Student: The target is flagellar assembly protein H from Microseira wollei, possibly just one domain: MLGLSELRQTRVFQEALEEGRQEGRQQGRQEGRQEGRQEGRQEGRQEGKLQSIPRISEFGLSQDAIGQILDLPPELVQQAATSFHQQNLAAFIQVVHRERTLFSPQDFVDLEQLIEVLPDNLEELSIAIINWYKQPEKSQILARLVQVRETLKNNTSESGYQTETSTVETPENQLYKQTLINQIAK

The starting binder is a nanobody, numbered sequentially along its chain: QVQLVESGGGLAKPGGSLRLSCVATGTIFRIVAMGWYRQAPGKDRELVAEIFSRGIINYADSVKGRFTISRDDAKNAVYLQMSDLKSEDTAVYYCNILAFDRGSYGADPYEYWGQGTRVTVSS

Predicted complex (target, then binder):
Amino acid sequence: MLGLSELRQTRVFQEALEEGRQEGRQQGRQEGRQEGRQEGRQEGRQEGKLQSIPRISEFGLSQDAIGQILDLPPELVQQAATSFHQQNLAAFIQVVHRERTLFSPQDFVDLEQLIEVLPDNLEELSIAIINWYKQPEKSQILARLVQVRETLKNNTSESGYQTETSTVETPENQLYKQTLINQIAK
Amino acid sequence: QVQLVESGGGLAKPGGSLRLSCVATGTIFRIVAMGWYRQAPGKDRELVAEIFSRGIINYADSVKGRFTISRDDAKNAVYLQMSDLKSEDTAVYYCNILAFDRGSYGADPYEYWGQGTRVTVSS
Repeated sequence: MLGLSELRQTRVFQEALEEGRQEGRQQGRQEGRQEGRQEGRQEGRQEGKLQSIPRISEFGLSQDAIGQILDLPPELVQQAATSFHQQNLAAFIQVVHRERTLFSPQDFVDLEQLIEVLPDNLEELSIAIINWYKQPEKSQILARLVQVRETLKNNTSESGYQTETSTVETPENQLYKQTLINQIAK
Repeated sequence: QVQLVESGGGLAKPGGSLRLSCVATGTIFRIVAMGWYRQAPGKDRELVAEIFSRGIINYADSVKGRFTISRDDAKNAVYLQMSDLKSEDTAVYYCNILAFDRGSYGADPYEYWGQGTRVTVSS
């Protein structure tokens, strides 16, 4: 026999499923009014999932986990998360360089050990760093990193100019791991 | 608004068992992941086990075969059955939930943490 809480949860869950099914079926079945309309709806649904990936990536989940949560293939998750991980590494490097007093000497020992055992892979390095700085004792570092990431995003958008190869691509794409180690070791 | 209430911690002997429970109260629209983390004295908080809404489960290597995570979606609850407890399992255990604030596309994710429940395994 269902309790009140179980009835509410069942109703909410079924409403969400029915809403998604109904939107997909009935809008798509409006007699294939145009493949453009059906294609646009499917792109809108996928685009919404893709837009959420940077926010989910802030929690340090693996790309496989994100794919399971959103029911997306790993290739789309990786594509949608790449810019976030690049920005995250850039922000982390900037905070380590400009605001070293947020870190203890032990923090740098721990970070060097963490990074040394990882492959030179953008996503693995970024995810490991996220899980390191999201510890409760590192809340000041987390807060600062969020601010710096937003500033880096806004500066790129607000300038309207692209020094695309010098500001975004070049330092991040060459040697992610060695760049991190050099900044941590100082 | 959302509160996670953990229970079931306490003192255990080596080889013993405990069952942790975590119940979420408040308005949560769509839970997509639930899990348990632990923090031993002087150590960073580490994942113990997590379970996703689609049924995938991950365990830390140190607890595989000894701990079992499960959930009850009707109660918004997650459980950790701990068996064959060892002294290195001594820690504060934290419940963690990842949820979306709505069911439509572009929903924002929110992460919730419990206050922790202490598990002590002493010989």

How does it sit?

Tutor: All structures and binding outcomes here are computed predictions, not measurements. The binder's V32 in CDR1, F52 in CDR2, and L98, F100 and P109 in CDR3 cover a largely hydrophobic patch formed by the target's I56, F59, A65, I69 and L70. Around it, binder R54, D108 and E111 form salt bridges with target D71, R55 and K134, respectively. The nanobody's framework meets the target loop from Q135 to K138.

Student: What does V32I+L98D do? Binder V32 rests on target I69, and L98 on target F59.

Tutor: It ranks far worse, with no reliable pose. Burying a charged aspartate against an aromatic ring is probably costly, though the larger isoleucine could also contribute.

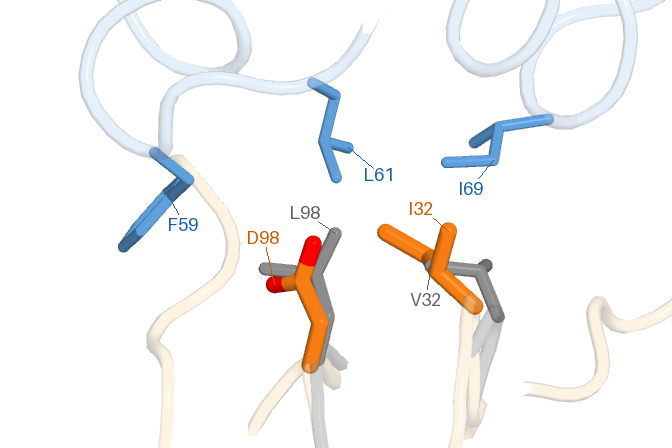
V32I+L98D near target F59, L61 and I69, with old side chains gray, new ones orange and target residues blue. Only one of the repeated predictions is pictured each time, with dashes for its possible hydrogen bonds; a bond that most other predictions lack is treated as absent in the text.

Student: And G106D? That CDR3 glycine only grazes target G48.

Tutor: It is predicted to impair binding severely, and no confident placement emerges. So slight a contact explains little, but this loop may need glycine's flexibility or small size here.

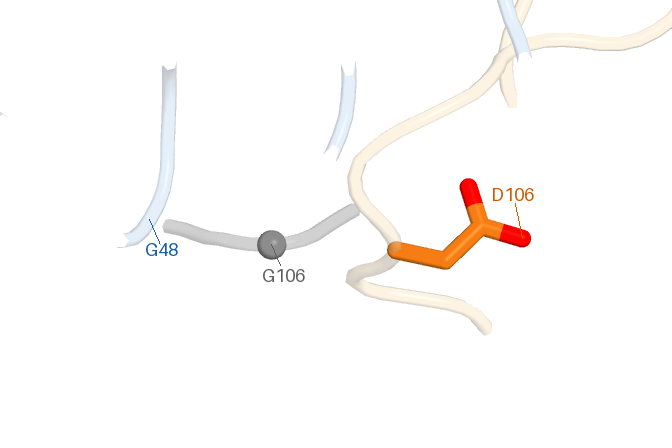
G106D near target G48.

Student: What about I56Y+D108N? The binder's I56, in CDR2, leans on target Q68, and D108 pairs with target R55.

Tutor: This candidate ranks better and becomes the parent sequence. The pose shifts, with the tyrosine lying against Q68 and the asparagine hydrogen-bonding to R55. That salt bridge seems dispensable, though neither swap can take the credit alone.

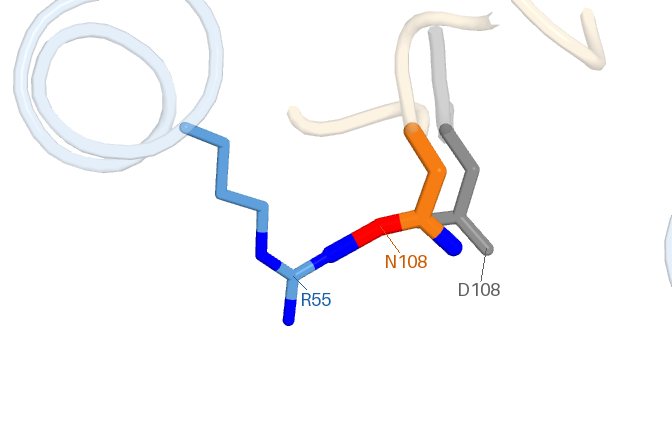
D108N beside target R55.

Student: How does L98F fare? The leucine touches target F59.

Tutor: The modelled interaction gets stronger, so the swap is kept. In an adjusted pose, the phenylalanine reaches target I56, F59, L61 and I69, and binder A107 gains a backbone hydrogen bond to target R55. The larger nonpolar ring probably fills the patch more completely.

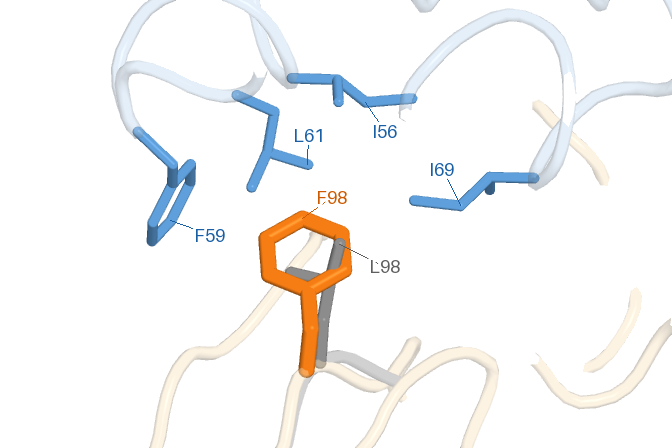
L98F among target I56, F59, L61 and I69.

Student: What about R54T+F98Y? Binder R54 has its salt bridge with target D71, and F98 sits in that patch.

Tutor: The pair is expected to give a much weaker binder, with no dependable pose. Threonine gives up the charge pairing, while tyrosine brings a hydroxyl into greasy surroundings. Either could be responsible.

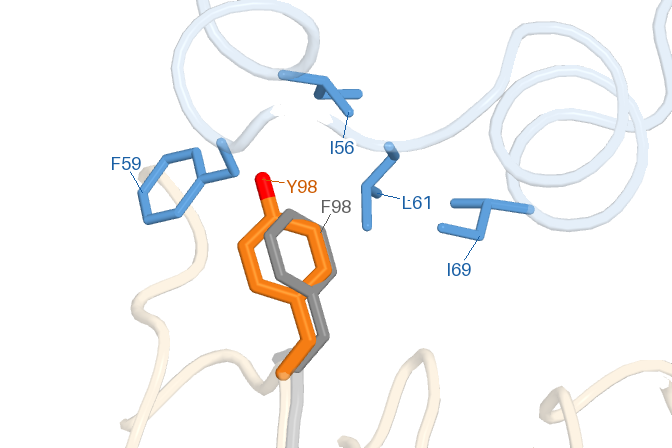
F98Y among target I56, F59, L61 and I69.

Student: And P109Y? The proline lies against target R55 and F59.

Tutor: It ranks far worse, and the binder cannot be placed confidently. This swap stands alone, so the position clearly matters to the prediction. Proline likely both fits the space and holds CDR3 in shape.

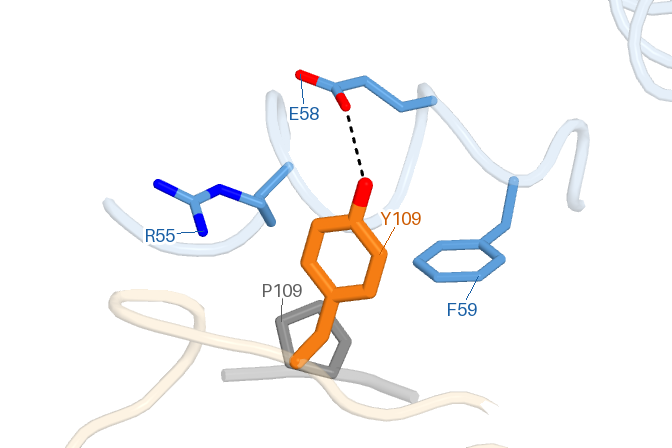
P109Y near target R55, E58 and F59.

Student: What happens with Y56T+P109Y? Binder Y56 contacts target Q68, and the proline again starts on R55 and F59.

Tutor: The candidate is predicted to bind much worse and lacks a convincing pose. P109Y does that by itself, so we learn little about the threonine.

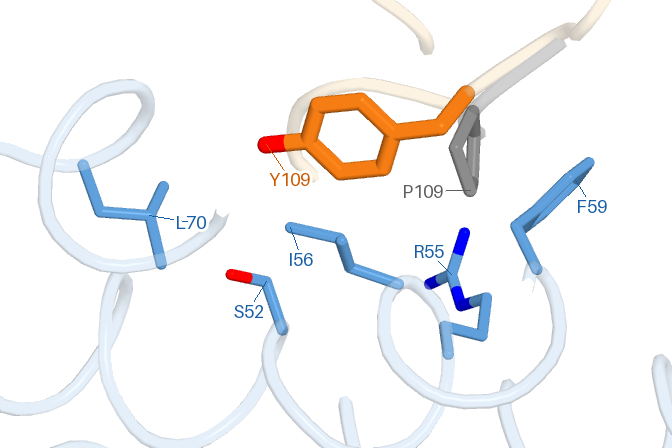
P109Y near target S52, R55, I56, F59 and L70.

Student: And Y56R, replacing the tyrosine that rests on target Q68?

Tutor: It ranks about the same, and the parent sequence keeps its tyrosine. The pose moves, but arginine also lies along Q68. That contact apparently accepts quite different large side chains.

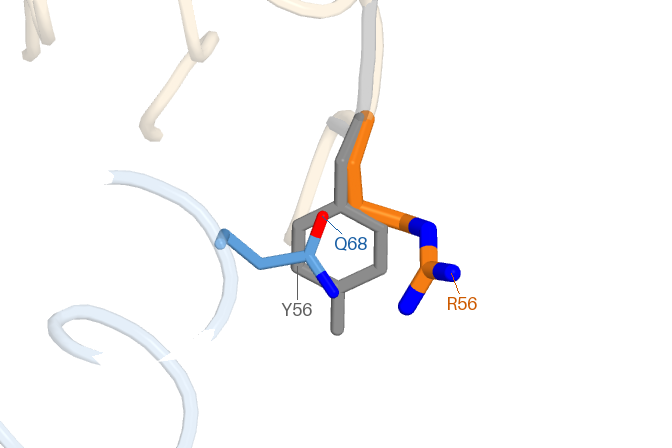
Y56R beside target Q68.

Student: What of P109K+E111Y? Binder P109 touches target R55 and F59, while E111 touches F59 and pairs with target K134.

Tutor: The modelled interaction gets far weaker, leaving no trustworthy pose. Lysine removes the proline ring and would put positive charge near R55, while tyrosine cannot form the salt bridge. Both are plausible causes.

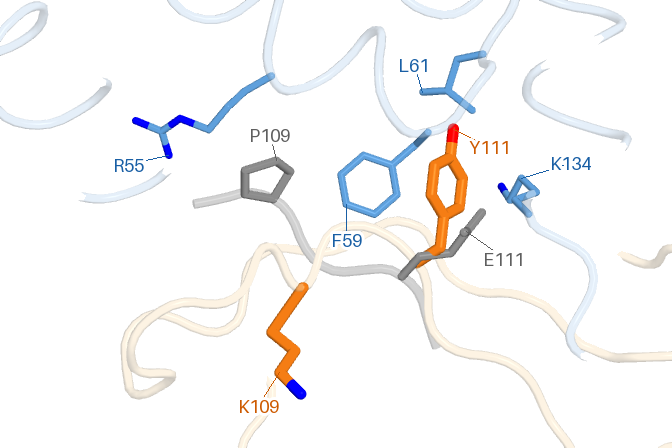
P109K+E111Y near target R55, F59, L61 and K134.

Student: How about V32A+G106D? Binder V32 contacts target I69, and G106 now just brushes target R55.

Tutor: Together they are predicted to improve binding, and both carry forward. Alanine still touches I69, and D106 makes a backbone hydrogen bond to R55. The pose shift also separates binder D44 from the like-charged target D110. Since G106D alone ranks far worse in the starting design, its effect seems to depend on context, whether the smaller residue at 32 or the swaps adopted in between.

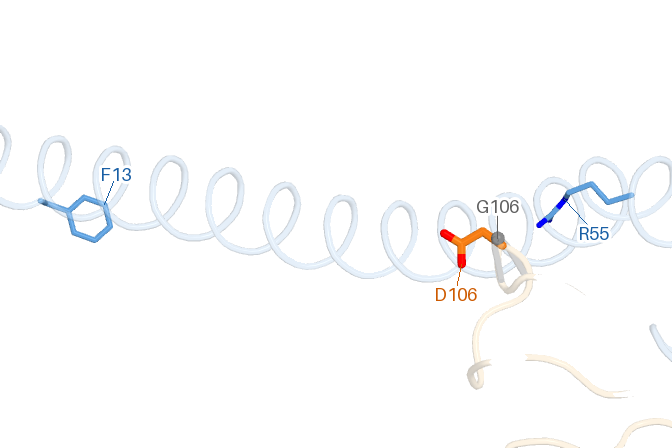
G106D near target F13 and R55.

Student: And F98S+A107F? Binder F98 contacts target I56, F59, L61 and I69, and A107 has its backbone hydrogen bond to target R55.

Tutor: That ranks much worse, with no credible pose. A small polar serine would leave the hydrophobic patch uncovered, which is my main suspect, but the added ring at 107 is not tested separately.

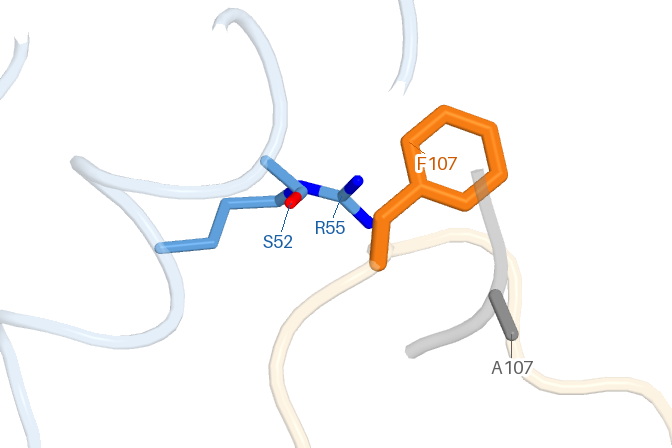
A107F near target S52 and R55.

Student: What does F52S+Y110P do? Binder F52 covers target A65, Q68 and I69, while Y110 in CDR3 scarcely meets target F59.

Tutor: It is predicted to impair binding greatly, and the pose becomes uncertain. Serine offers little nonpolar surface, and another proline beside P109 could distort the loop.

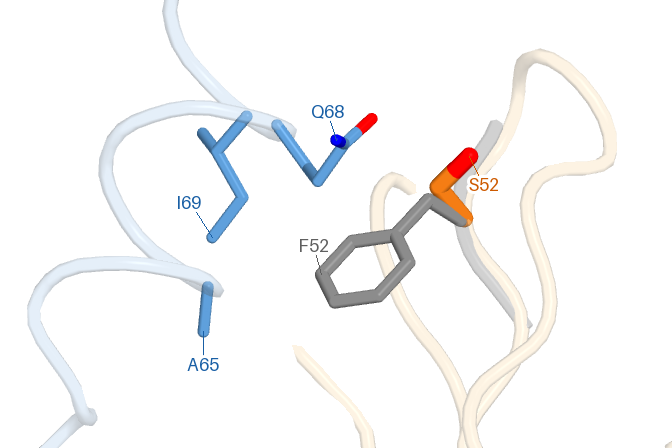
F52S near target A65, Q68 and I69.

Student: And F52Y+E111V? The phenylalanine has those same neighbours, and binder E111 touches target F59 and pairs with K134.

Tutor: This candidate is expected to be a far weaker binder. Tyrosine retains the contacts with A65, Q68 and I69, and valine still meets F59, but the salt bridge is gone. That loss may explain the drop, although the new hydroxyl could also be unwelcome.

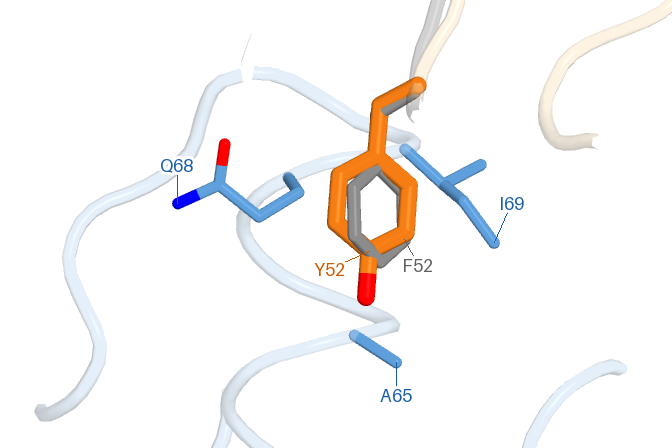
F52Y against target A65, Q68 and I69.

Student: What about F52L+A107Y? Again binder F52 starts on target A65, Q68 and I69, and A107 bonds through the backbone to target R55.

Tutor: It ranks better and is the new parent sequence. Leucine keeps the same partners, while Y107 settles against target G48, K49, S52 and L70, with a backbone hydrogen bond to S52. As the pose shifts, binder F98 loses target I69, Y105 loses target K49, and D106 loses its bond to R55. Binder D44 gains packing and a hydrogen bond with target Q135, but comes near target D110 again. The tyrosine's broad contact plausibly outweighs these costs, though leucine may share the credit.

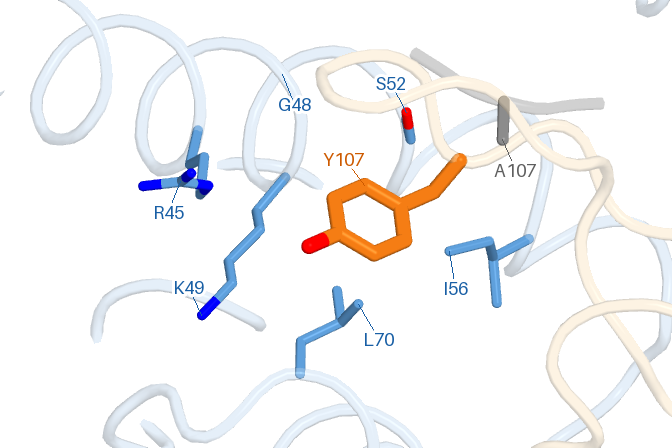
A107Y near target R45, G48, K49, S52, I56 and L70.

Student: And Y105W+D106F? Binder Y105, in CDR3, lies on target G44 and R45, and D106 hardly touches target S52.

Tutor: Predicted binding is essentially unchanged, so neither swap is kept. Tryptophan sits on target G48 instead, and phenylalanine only skims S52 and R55. The extra bulk seems to find little additional surface to cover.

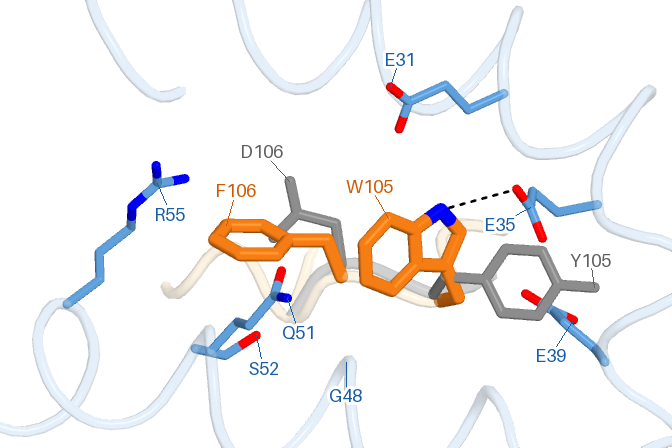
Y105W+D106F near target G48, Q51, S52 and R55.

Student: Where does that leave the design?

Tutor: The best design carries V32A+F52L+I56Y+L98F+G106D+A107Y+D108N. It ranks far better than the start, and its interface is predicted with confidence. Its sequence is: QVQLVESGGGLAKPGGSLRLSCVATGTIFRIAAMGWYRQAPGKDRELVAEILSRGYINYADSVKGRFTISRDDAKNAVYLQMSDLKSEDTAVYYCNIFAFDRGSYDYNPYEYWGQGTRVTVSS

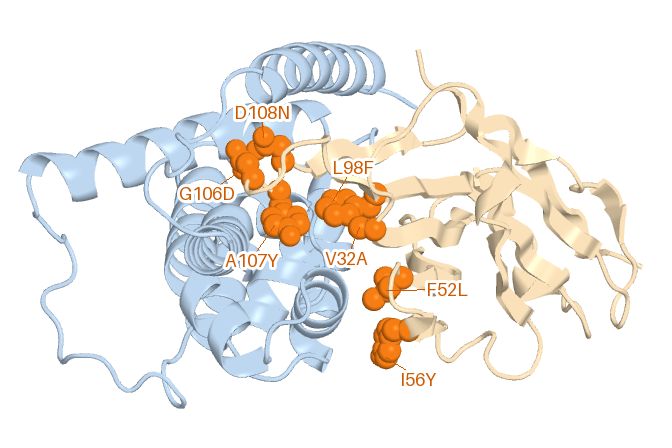
The final complex, with the target pale blue, the binder pale orange and side chains that differ from the start as orange spheres.

Student: So what does this target want from a binder?

Tutor: The predictions favor nonpolar cover for the target's I56, F59, L61, A65 and I69. On the binder, that means phenylalanine at 98 and proline at 109, the two choices best supported by single swaps, along with F100, leucine or phenylalanine at 52, and a small alanine at 32. Tyrosine at 107 extends the contact along the target helix around S52.

At the rim, the predictions favor keeping binder R54 paired with target D71 and binder E111 with target K134, though both are only ever changed alongside other residues. Binder positions 56, 105 and 108 look more tolerant, and 106 depends on context. They argue against replacing P109 and, less directly because the swaps come in pairs, against charged or hydroxyl-bearing side chains at 98 and hydroxyl-bearing ones at 52.